The starting design is an antibody Fv that lies against a largely helical surface of its target, an RST domain-containing protein from the Pentapetalae group of plants. Every structure and binding effect described here is a computational prediction, not a measurement.

Target sequence: MPFPTLFSAISREVPPCDMKQVHMHYEQFRAKRLSRGDFVKKLRQIVGDTLLRSTLTELQCKVLFSYQISFLV

Starting design: VH: EVQLQQSGTVLARPGASVKMSCEASGYDDNDVEVHWVKQRPGQGLEWIGAIDLENDETSYIQKFKGKAKLTAVTSTTSVYMELSSLTNEDSAVYYCTLVYIGTVTYYWGQGTLVTVSA VL: EIVLTQSPVTLSVTPGDSVSLSCRASRDVSFLLHWFQQTSHESPRLLIKYADTLESGIPSRFSGSGSGTDFTLSINSVETEDFGMYFCQQTQSSLHTFGGGTKLEIK

This is the structural model for those sequences.
């Protein structure tokens, strides 16, 4: 499951200004101006690990499982 | 670099169908869609629909359901749009675009001019 | 489907004037409203993303504001290369609809 599915799932729990920053960093990642690892760090700093882990747990599919493993590494 | 190459100008008669192509290259994963946009001369942009290049799922704005049909050939990175039952209202430039899902950074093709005349 | 209504349809100005273009959404689109410019017969270019963030390479005389349903694109001191069409687009929905456009023309 791509990152946009995660963004959609957390958007109700995250202030709009913080979600805008998440989208801005994701744009940089897609433009190859930010590494995947650095994007994940910014995502964790903005959103927090508690919400991210609970959301990933609730999103139960093959793509999201792969995403969880890659994300937490 | 992402590049989109569209097929050439089409001259068609009312009632016919046209199938135009969009060849996409240079993108680096499967989280992409190709979106299609219509622009009549001197008019605004109309979003038509999108096709997900991983699973070929399509979506259309209501106005274009039954008018436009989007298909993809996964092995060749080619996307097609077929317009059916052509009328003068279908005369326009049609752009294909590629976008990474979740972004607003669009990569635009050069456009395909379709002219419908009796 | 989310309808975007742009106003005015046409703005006639003299270079050096400052202008504001409006975009109103039929439903809440949060910050997921973007502005495009088309000044030639080529494809549009992105000016402002996520309501208020300048795209790389866009002059600082362009700015955006708003959230929810009411959005504004501002051009401070219009230059001759700015004349053309301006479109808003929303990405709240997977159907990325555009507004009808505002034509900025020389008076």
């Amino acid at each position: 499951m791509p990152f946009p599915t995660l963004f959609s799932a957390i958007s109700r729990e995250v202030p709009p200004c913080d979600m805008k920053q998440v989208h801005m960093h994701y744009e940089q990642f897609r433009a190859k101006r930010l590494s995947r690892g650095d994007f994940v760090k910014k995502l964790r700093q903005i959103v927090g690990d508690t919400l991210l882990r609970s959301t990933l747990t609730e999103l139960q599919c093959k793509v999201l499982f792969s995403y969880q493993i890659s994300f937490l590494v | 670099e992402v590049q989109l190459q569209q097929s050439g100008t089409v001259l068609a008669r009312p009632g016919a169908s046209v199938k135009m192509s969009c060849e996409a290259s240079g993108y680096d994963d499967n989280d992409v869609e190709v979106h299609w946009v219509k622009q009549r001369p001197g008019q605004g942009l109309e979003w038509i629909g999108a096709i997900d290049l991983e699973n070929d799922e399509t979506s259309y704005i209501q106005k274009f359901k039954g008018k436009a049909k989007l298909t993809a050939v996964t092995s060749t990175t080619s996307v097609y749009m077929e317009l059916s039952s052509l009328t003068n209202e279908d005369s326009a430039v049609y752009y294909c675009t590629l976008v990474y899902i979740g972004t607003v950074t669009y990569y635009w093709g050069q456009g395909t001019l379709v002219t419908v005349s009796a | 489907e989310i309808v975007l209504t742009q106003s005015p349809v046409t703005l006639s100005v003299t270079p050096g004037d400052s202008v504001s273009l409006s975009c109103r959404a039929s439903r809440d689109v949060s910050f997921l409203l973007h502005w495009f410019q088309q000044t030639s017969h080529e494809s549009p270019r992105l000016l402002i993303k996520y309501a208020d963030t300048l795209e790389s390479g866009i002059p600082s005389r362009f700015s955006g504001s708003g959230s929810g349903t009411d959005f504004t694109l501002s051009i401070n001191s219009v230059e001759t290369e700015d004349f053309g069409m301006y479109f808003c687009q929303q990405t709240q929905s997977s159907l990325h609809t555009f507004g009808g456009g505002t034509k900025l023309e020389i008076k």

Residues are numbered sequentially along each chain, not by an antibody convention. Binder residues are marked heavy or light, and their contact partners belong to the target. The light chain covers the stretch from P16 to E27, while heavy CDR-H3 rests on Y26, E27 and R30. At the edges, light D52 forms a salt bridge with K20, heavy D29 with R30, and heavy D28 with K32. Each variant is compared with the parent sequence, the best design so far.

Heavy T105I replaces a CDR-H3 threonine that hydrogen-bonds to E27. The predicted effect is a tighter hold on the target. The isoleucine packs against E27, and light K49 gains a salt bridge to that glutamate. A larger, less polar side chain may suit this spot when other residues can satisfy the charge. The change enters the parent sequence.

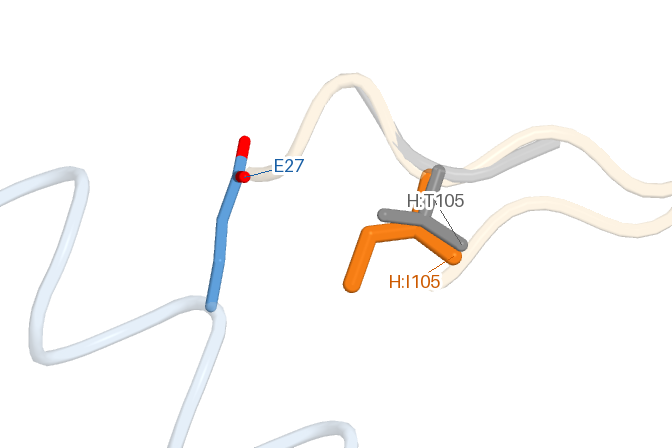
Heavy T105I beside E27, with the old side chain gray, the new one orange and the target blue. The close-ups each come from a single predicted structure, whose polar contacts are dashed; a bond that most other predictions lack is treated as absent in the text.

Light F31T removes a CDR-L1 ring that lies against M19, K20 and H23. This is likely a setback for binding. Threonine only grazes P16 and K20, and is probably too small to cover the patch. The phenylalanine stays.

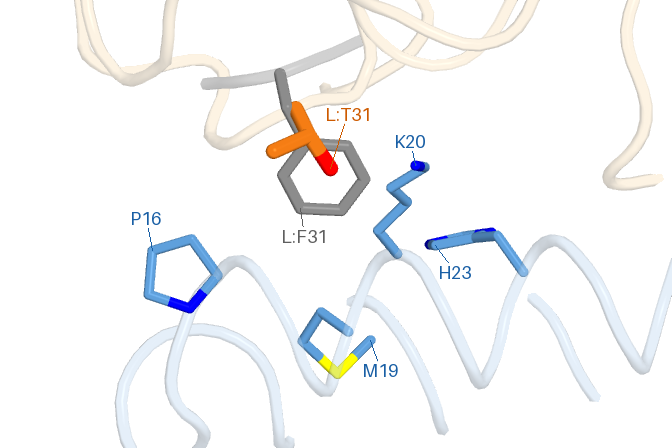
Light F31T with target P16, M19, K20 and H23.

Light L32T alters the neighboring leucine, which just brushes H23. The variant is predicted to stick about as well as the parent sequence. Threonine makes no lasting contact, suggesting that the leucine's touch adds little. The change is not kept.

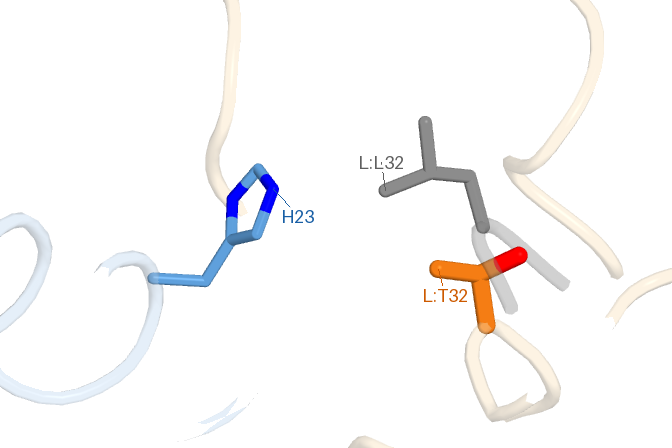
Light L32T near target H23.

Heavy I105S comes with light Y50M. The isoleucine packs on E27, while the CDR-L2 tyrosine lies across H23, M24 and E27 and hydrogen-bonds to the last. Think of the pair as a predicted downgrade. Serine loses contact, and methionine keeps the packing and reaches K20 but lacks the hydrogen bond. Either loss could be responsible, and both changes are dropped.

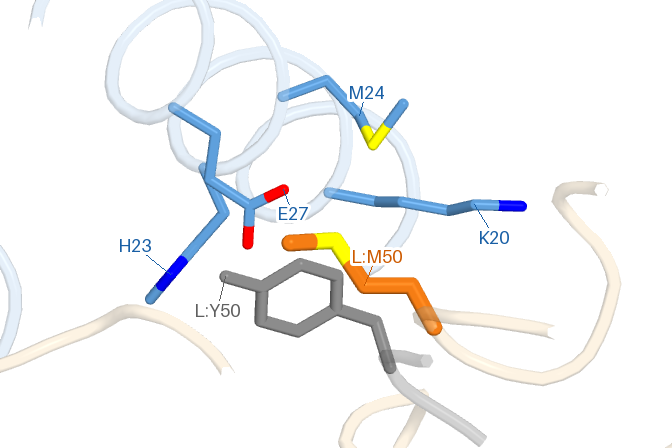
Light Y50M with target K20, H23, M24 and E27.

Heavy D29Q and T103D alter the aspartate paired with R30 and a threonine nestled against Y26, E27 and R30. Following these changes, the modelled complex shows severely impaired binding. No reliable pose emerges. Removing a salt bridge partner and putting a negative charge beside E27 are both plausible causes, and neither change is retained.

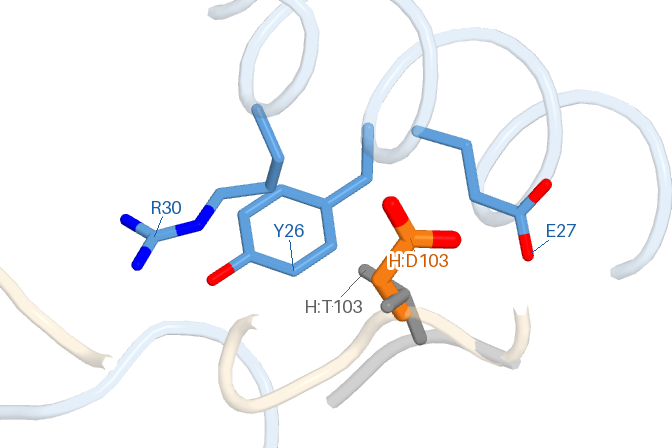
Heavy T103D, overlaid on the earlier design's pose, with target Y26, E27 and R30.

Heavy Y100F and T103V each remove a hydroxyl, from a tyrosine resting on R30 and from that same threonine. This variant's predicted binding is weaker than that of the parent sequence. Valine keeps the threonine's contacts, but phenylalanine scarcely reaches R30. That arginine also loses a salt bridge to heavy D31, though it gains a backbone hydrogen bond with heavy I101. One or both hydroxyls may help organize this polar region, and both stay.

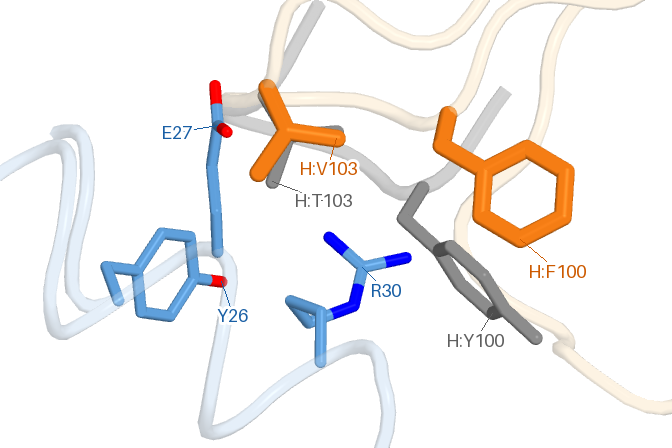
Heavy T103V and Y100F with target Y26, E27 and R30.

Heavy I105Y puts a ring in place of the isoleucine that packs on E27. The predicted hold is neither tighter nor looser. The new tyrosine makes no steady contact, and E27 loses its bonds to heavy V104 and light K49. Heavy Y106 now packs against and hydrogen-bonds to E27, which may compensate. The parent sequence keeps isoleucine.

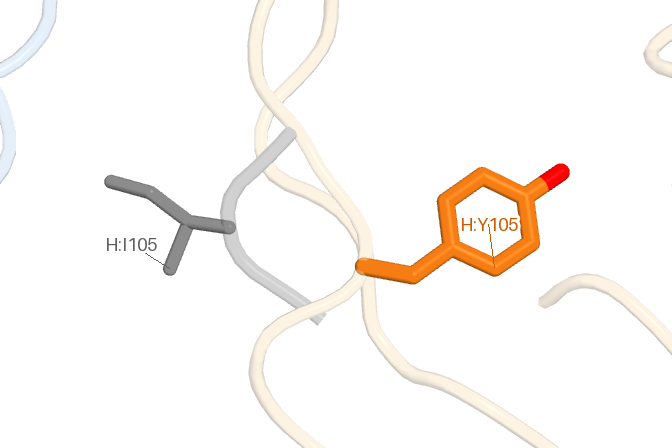
Heavy I105Y, with the old binder overlaid on the new pose and no target residue close enough to draw.

Heavy V32P changes a CDR-H1 residue with no regular target contact. It is likely a setback for binding. Proline makes no contact either, but the interface shifts: among other rearrangements, heavy D31 loses its salt bridge to R30 and heavy V104 its backbone hydrogen bond to E27. Proline's constrained backbone may reshape the loop, and the change is discarded.

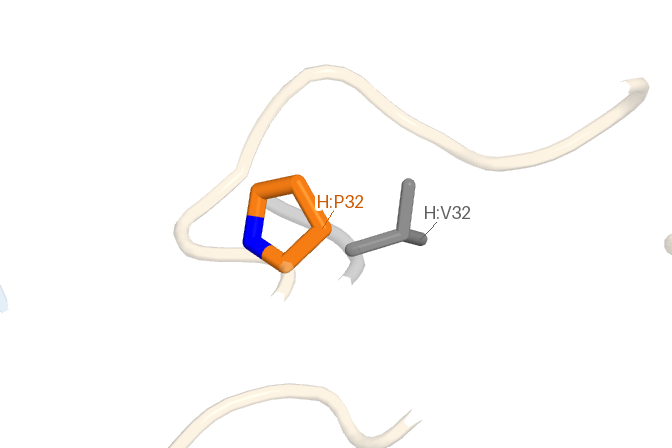
Heavy V32P, with no target residue close enough to draw.

Heavy I101L swaps isomers at a position in faint contact with P4, Y26 and R30. The variant is expected to bind about as well as the parent sequence. Leucine forms a backbone hydrogen bond with Y26, while the salt bridges from heavy D31 to R30 and light K49 to E27 disappear. Those bridges may be individually dispensable, or the gain may offset them. Isoleucine remains.

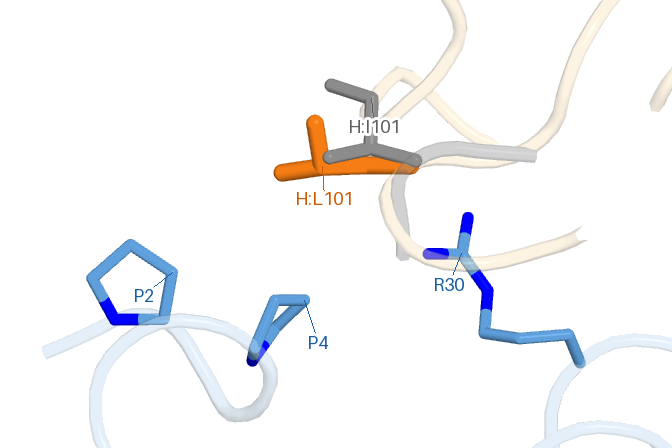
Heavy I101L with target P2, P4 and R30.

Heavy Y100M and V104R replace the ring on R30 and a valine that shares a backbone hydrogen bond with E27. The pair amounts to a large predicted downgrade, with no dependable pose. Although arginine might seem a natural partner for E27, it could crowd the loop or repel R30. Losing the ring could matter as much, and both changes are rejected.

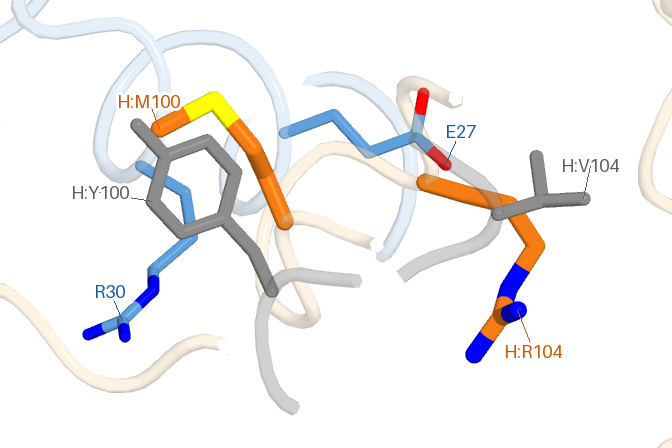
Heavy V104R and Y100M, overlaid on the earlier design's pose, with target E27 and R30.

Heavy E54G removes a CDR-H2 side chain that has no steady contact, and light T53V alters a threonine packed against M24. With these changes, the complex shows improved binding in the model. The glycine makes no contact, and valine still rests on M24. A methyl in place of a hydroxyl may suit the nonpolar methionine, but the contacts do not reveal which change helps. Both join the parent sequence.

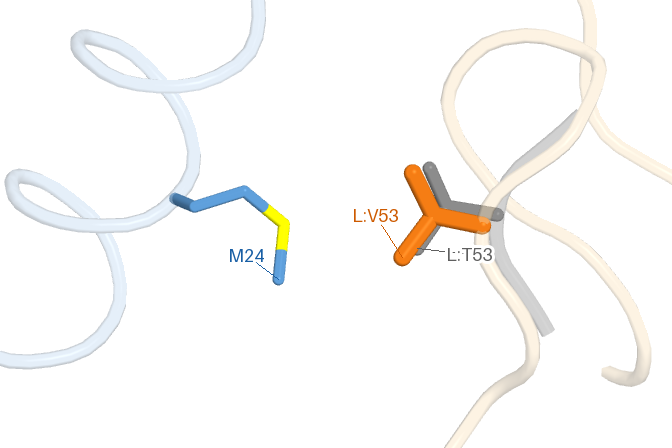
Light T53V beside target M24.

Heavy G102F and T103P alter the middle of CDR-H3, where glycine skims P4, H23 and Y26 and threonine packs on Y26, E27 and R30. Computed binding is far weaker than that of the parent sequence, and no convincing pose is found. A bulky ring followed by a rigid proline may be incompatible with the loop's shape. Neither is kept.

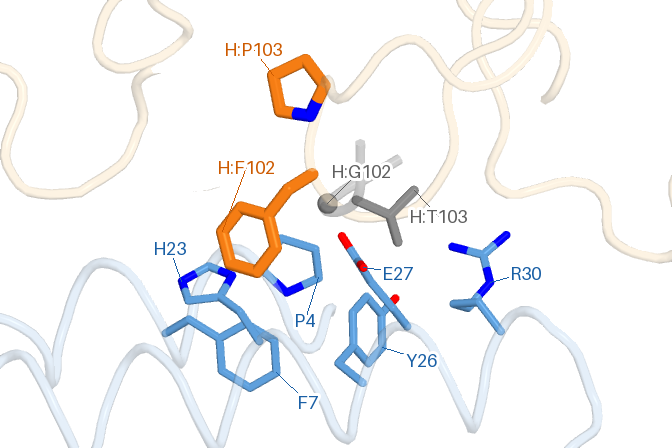
Heavy G102F and T103P, overlaid on the earlier design's pose, with target P4, F7, H23, Y26, E27 and R30.

Heavy G102N revisits that glycine, alongside light K49T, which replaces a framework lysine that packs on M24 and pairs with E27. The predicted hold is much looser. Asparagine packs on P4, F7, H23 and Y26 and makes a backbone hydrogen bond with H23, while threonine loses touch with the target. The added contacts evidently do not outweigh the cost, which may come from losing the lysine, glycine's flexibility or both. The parent sequence stands.

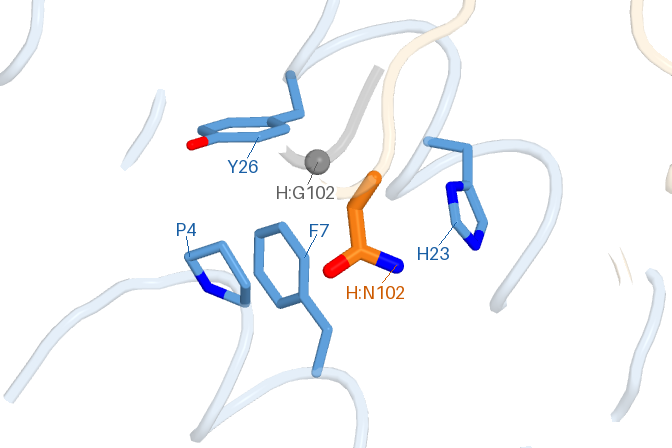
Heavy G102N with target P4, F7, H23 and Y26.

Heavy I105P and light Y50F both change residues that touch E27, the tyrosine also covering H23 and M24. Together they are likely a major setback for binding. Proline makes no lasting contact, and phenylalanine packs from K20 to E27 without the hydrogen bond. As with methionine, the missing hydroxyl is a suspect, but proline may also distort CDR-H3. Both are set aside.

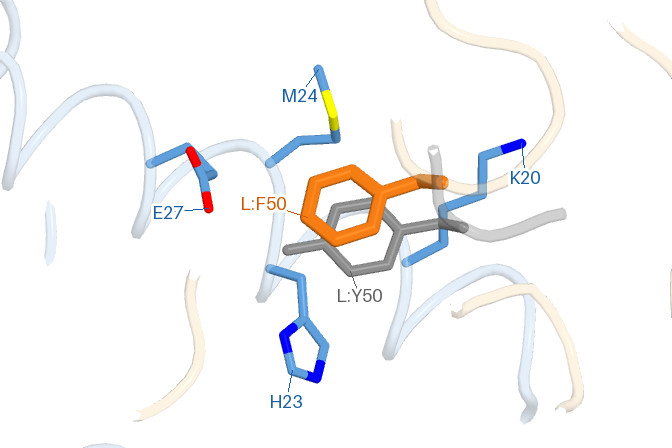
Light Y50F with target K20, H23, M24 and E27.

Light L32P and D52Y replace the leucine brushing H23 and the aspartate paired with K20. The variant is predicted to stick far worse than the parent sequence and has no trustworthy pose. Since threonine is tolerated at light 32, the leucine's contact is probably not the issue. Backbone strain from proline or the loss of K20's partner is more plausible. Neither change is adopted.

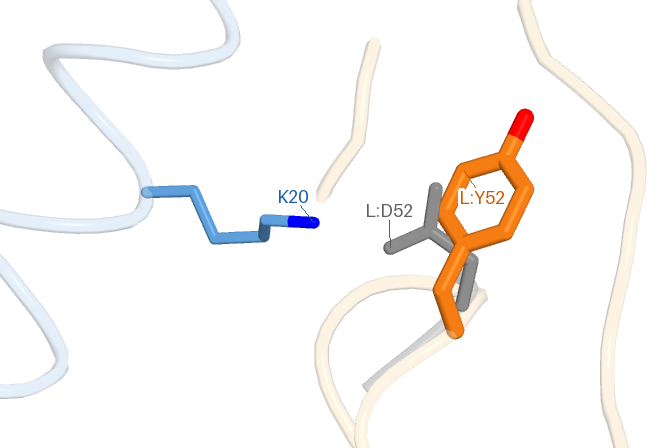
Light D52Y beside target K20.

Heavy D31A and V104T alter residues that share backbone hydrogen bonds with R30 and E27, respectively. Think of this pair as a predicted upgrade. Both bonds survive, and threonine adds a second hydrogen bond to E27. Supplying a hydroxyl while keeping valine's branched shape is a plausible explanation, although the alanine may contribute too. Both are carried forward.

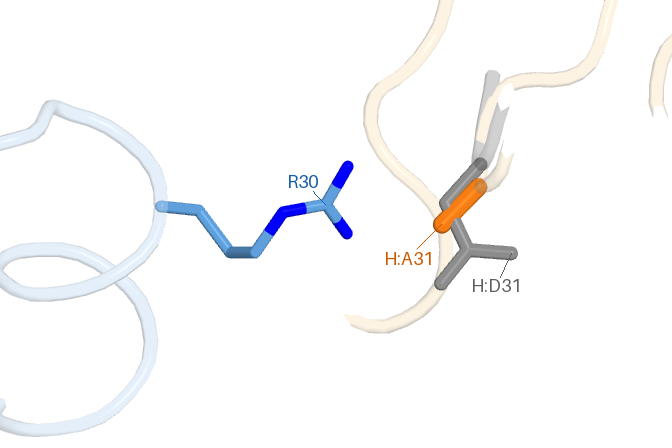
Heavy D31A beside target R30.

Heavy Y106H changes a CDR-H3 residue with no consistent target contact in the parent sequence. Following the change, the modelled complex shows improved binding. Histidine makes no steady contact itself, but neighboring heavy I105 now also packs on R30 and A31. The smaller ring may let the loop settle closer to the target. The change is kept.

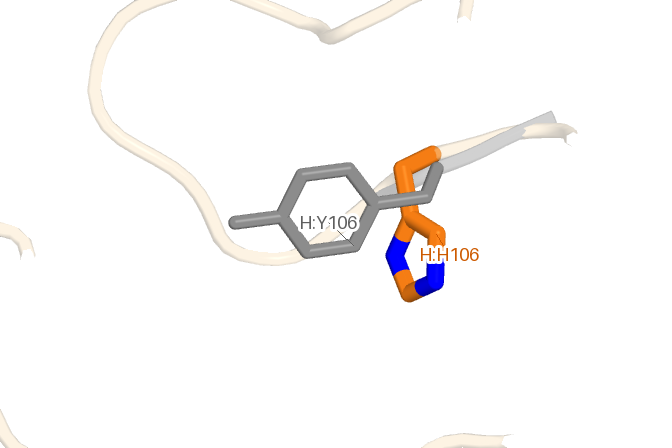
Heavy Y106H, with no target residue close enough to draw.

Heavy D29Y and Y100E alter two partners of R30, one forming a salt bridge and the other packing against it. This variant's predicted binding is weaker than that of the parent sequence. The glutamate takes over the salt bridge, but the new tyrosine makes no contact, and R30 loses its backbone hydrogen bond with heavy I101 and its packing with heavy I105. Relocating the charge apparently fails to replace the original arrangement, and both changes are dropped.

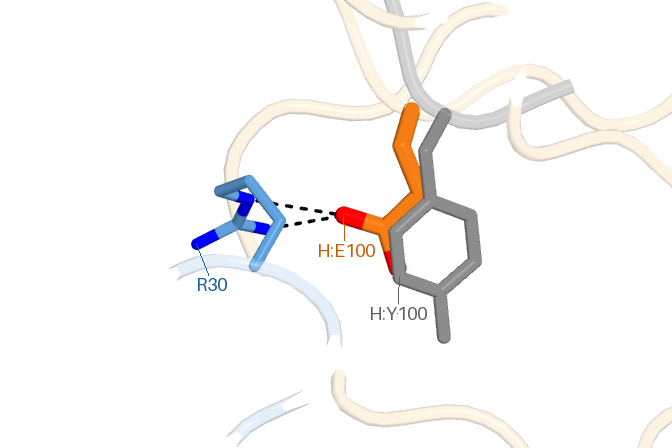
Heavy Y100E beside target R30.

The best design overall carries heavy D31A, E54G, V104T, T105I and Y106H together with light T53V. It is predicted to bind far better than the starting design, with a confidently modelled interface.

Final design: VH: EVQLQQSGTVLARPGASVKMSCEASGYDDNAVEVHWVKQRPGQGLEWIGAIDLGNDETSYIQKFKGKAKLTAVTSTTSVYMELSSLTNEDSAVYYCTLVYIGTTIHYWGQGTLVTVSA VL: EIVLTQSPVTLSVTPGDSVSLSCRASRDVSFLLHWFQQTSHESPRLLIKYADVLESGIPSRFSGSGSGTDFTLSINSVETEDFGMYFCQQTQSSLHTFGGGTKLEIK

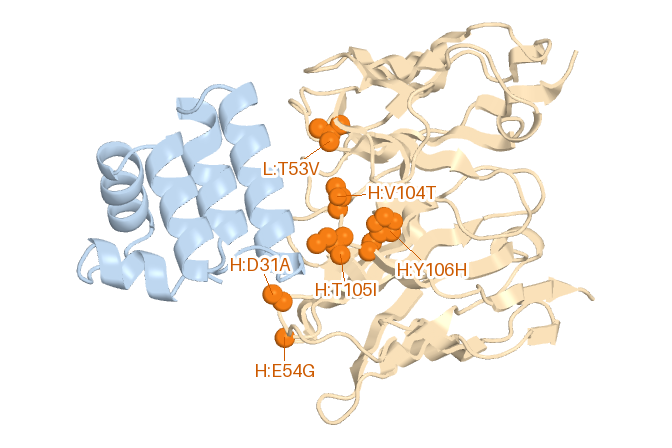
The final complex, with the target pale blue, the binder pale orange and side chains that differ from the start shown as orange spheres.

The predictions favor a binder that surrounds target E27 and R30 with both packing and polar partners. Around E27, that means hydroxyls at heavy 104 and light 50, lysine at light 49, and a sizeable side chain at heavy 105, where isoleucine and tyrosine perform alike. Around R30, it means aspartate at heavy 29, tyrosine at heavy 100 and threonine at heavy 103, with histidine at heavy 106 apparently helping indirectly. Farther along the target, the favored arrangement is a large ring at light 31 over P16, M19, K20 and H23, aspartate at light 52 for K20, and valine at light 53 against M24.

Many of these preferences rest on paired changes, so individual contributions remain uncertain. The predictions argue against shrinking light F31, and they counsel caution with proline in the binding loops, with replacing heavy G102, and with added charge at heavy 103 or 104.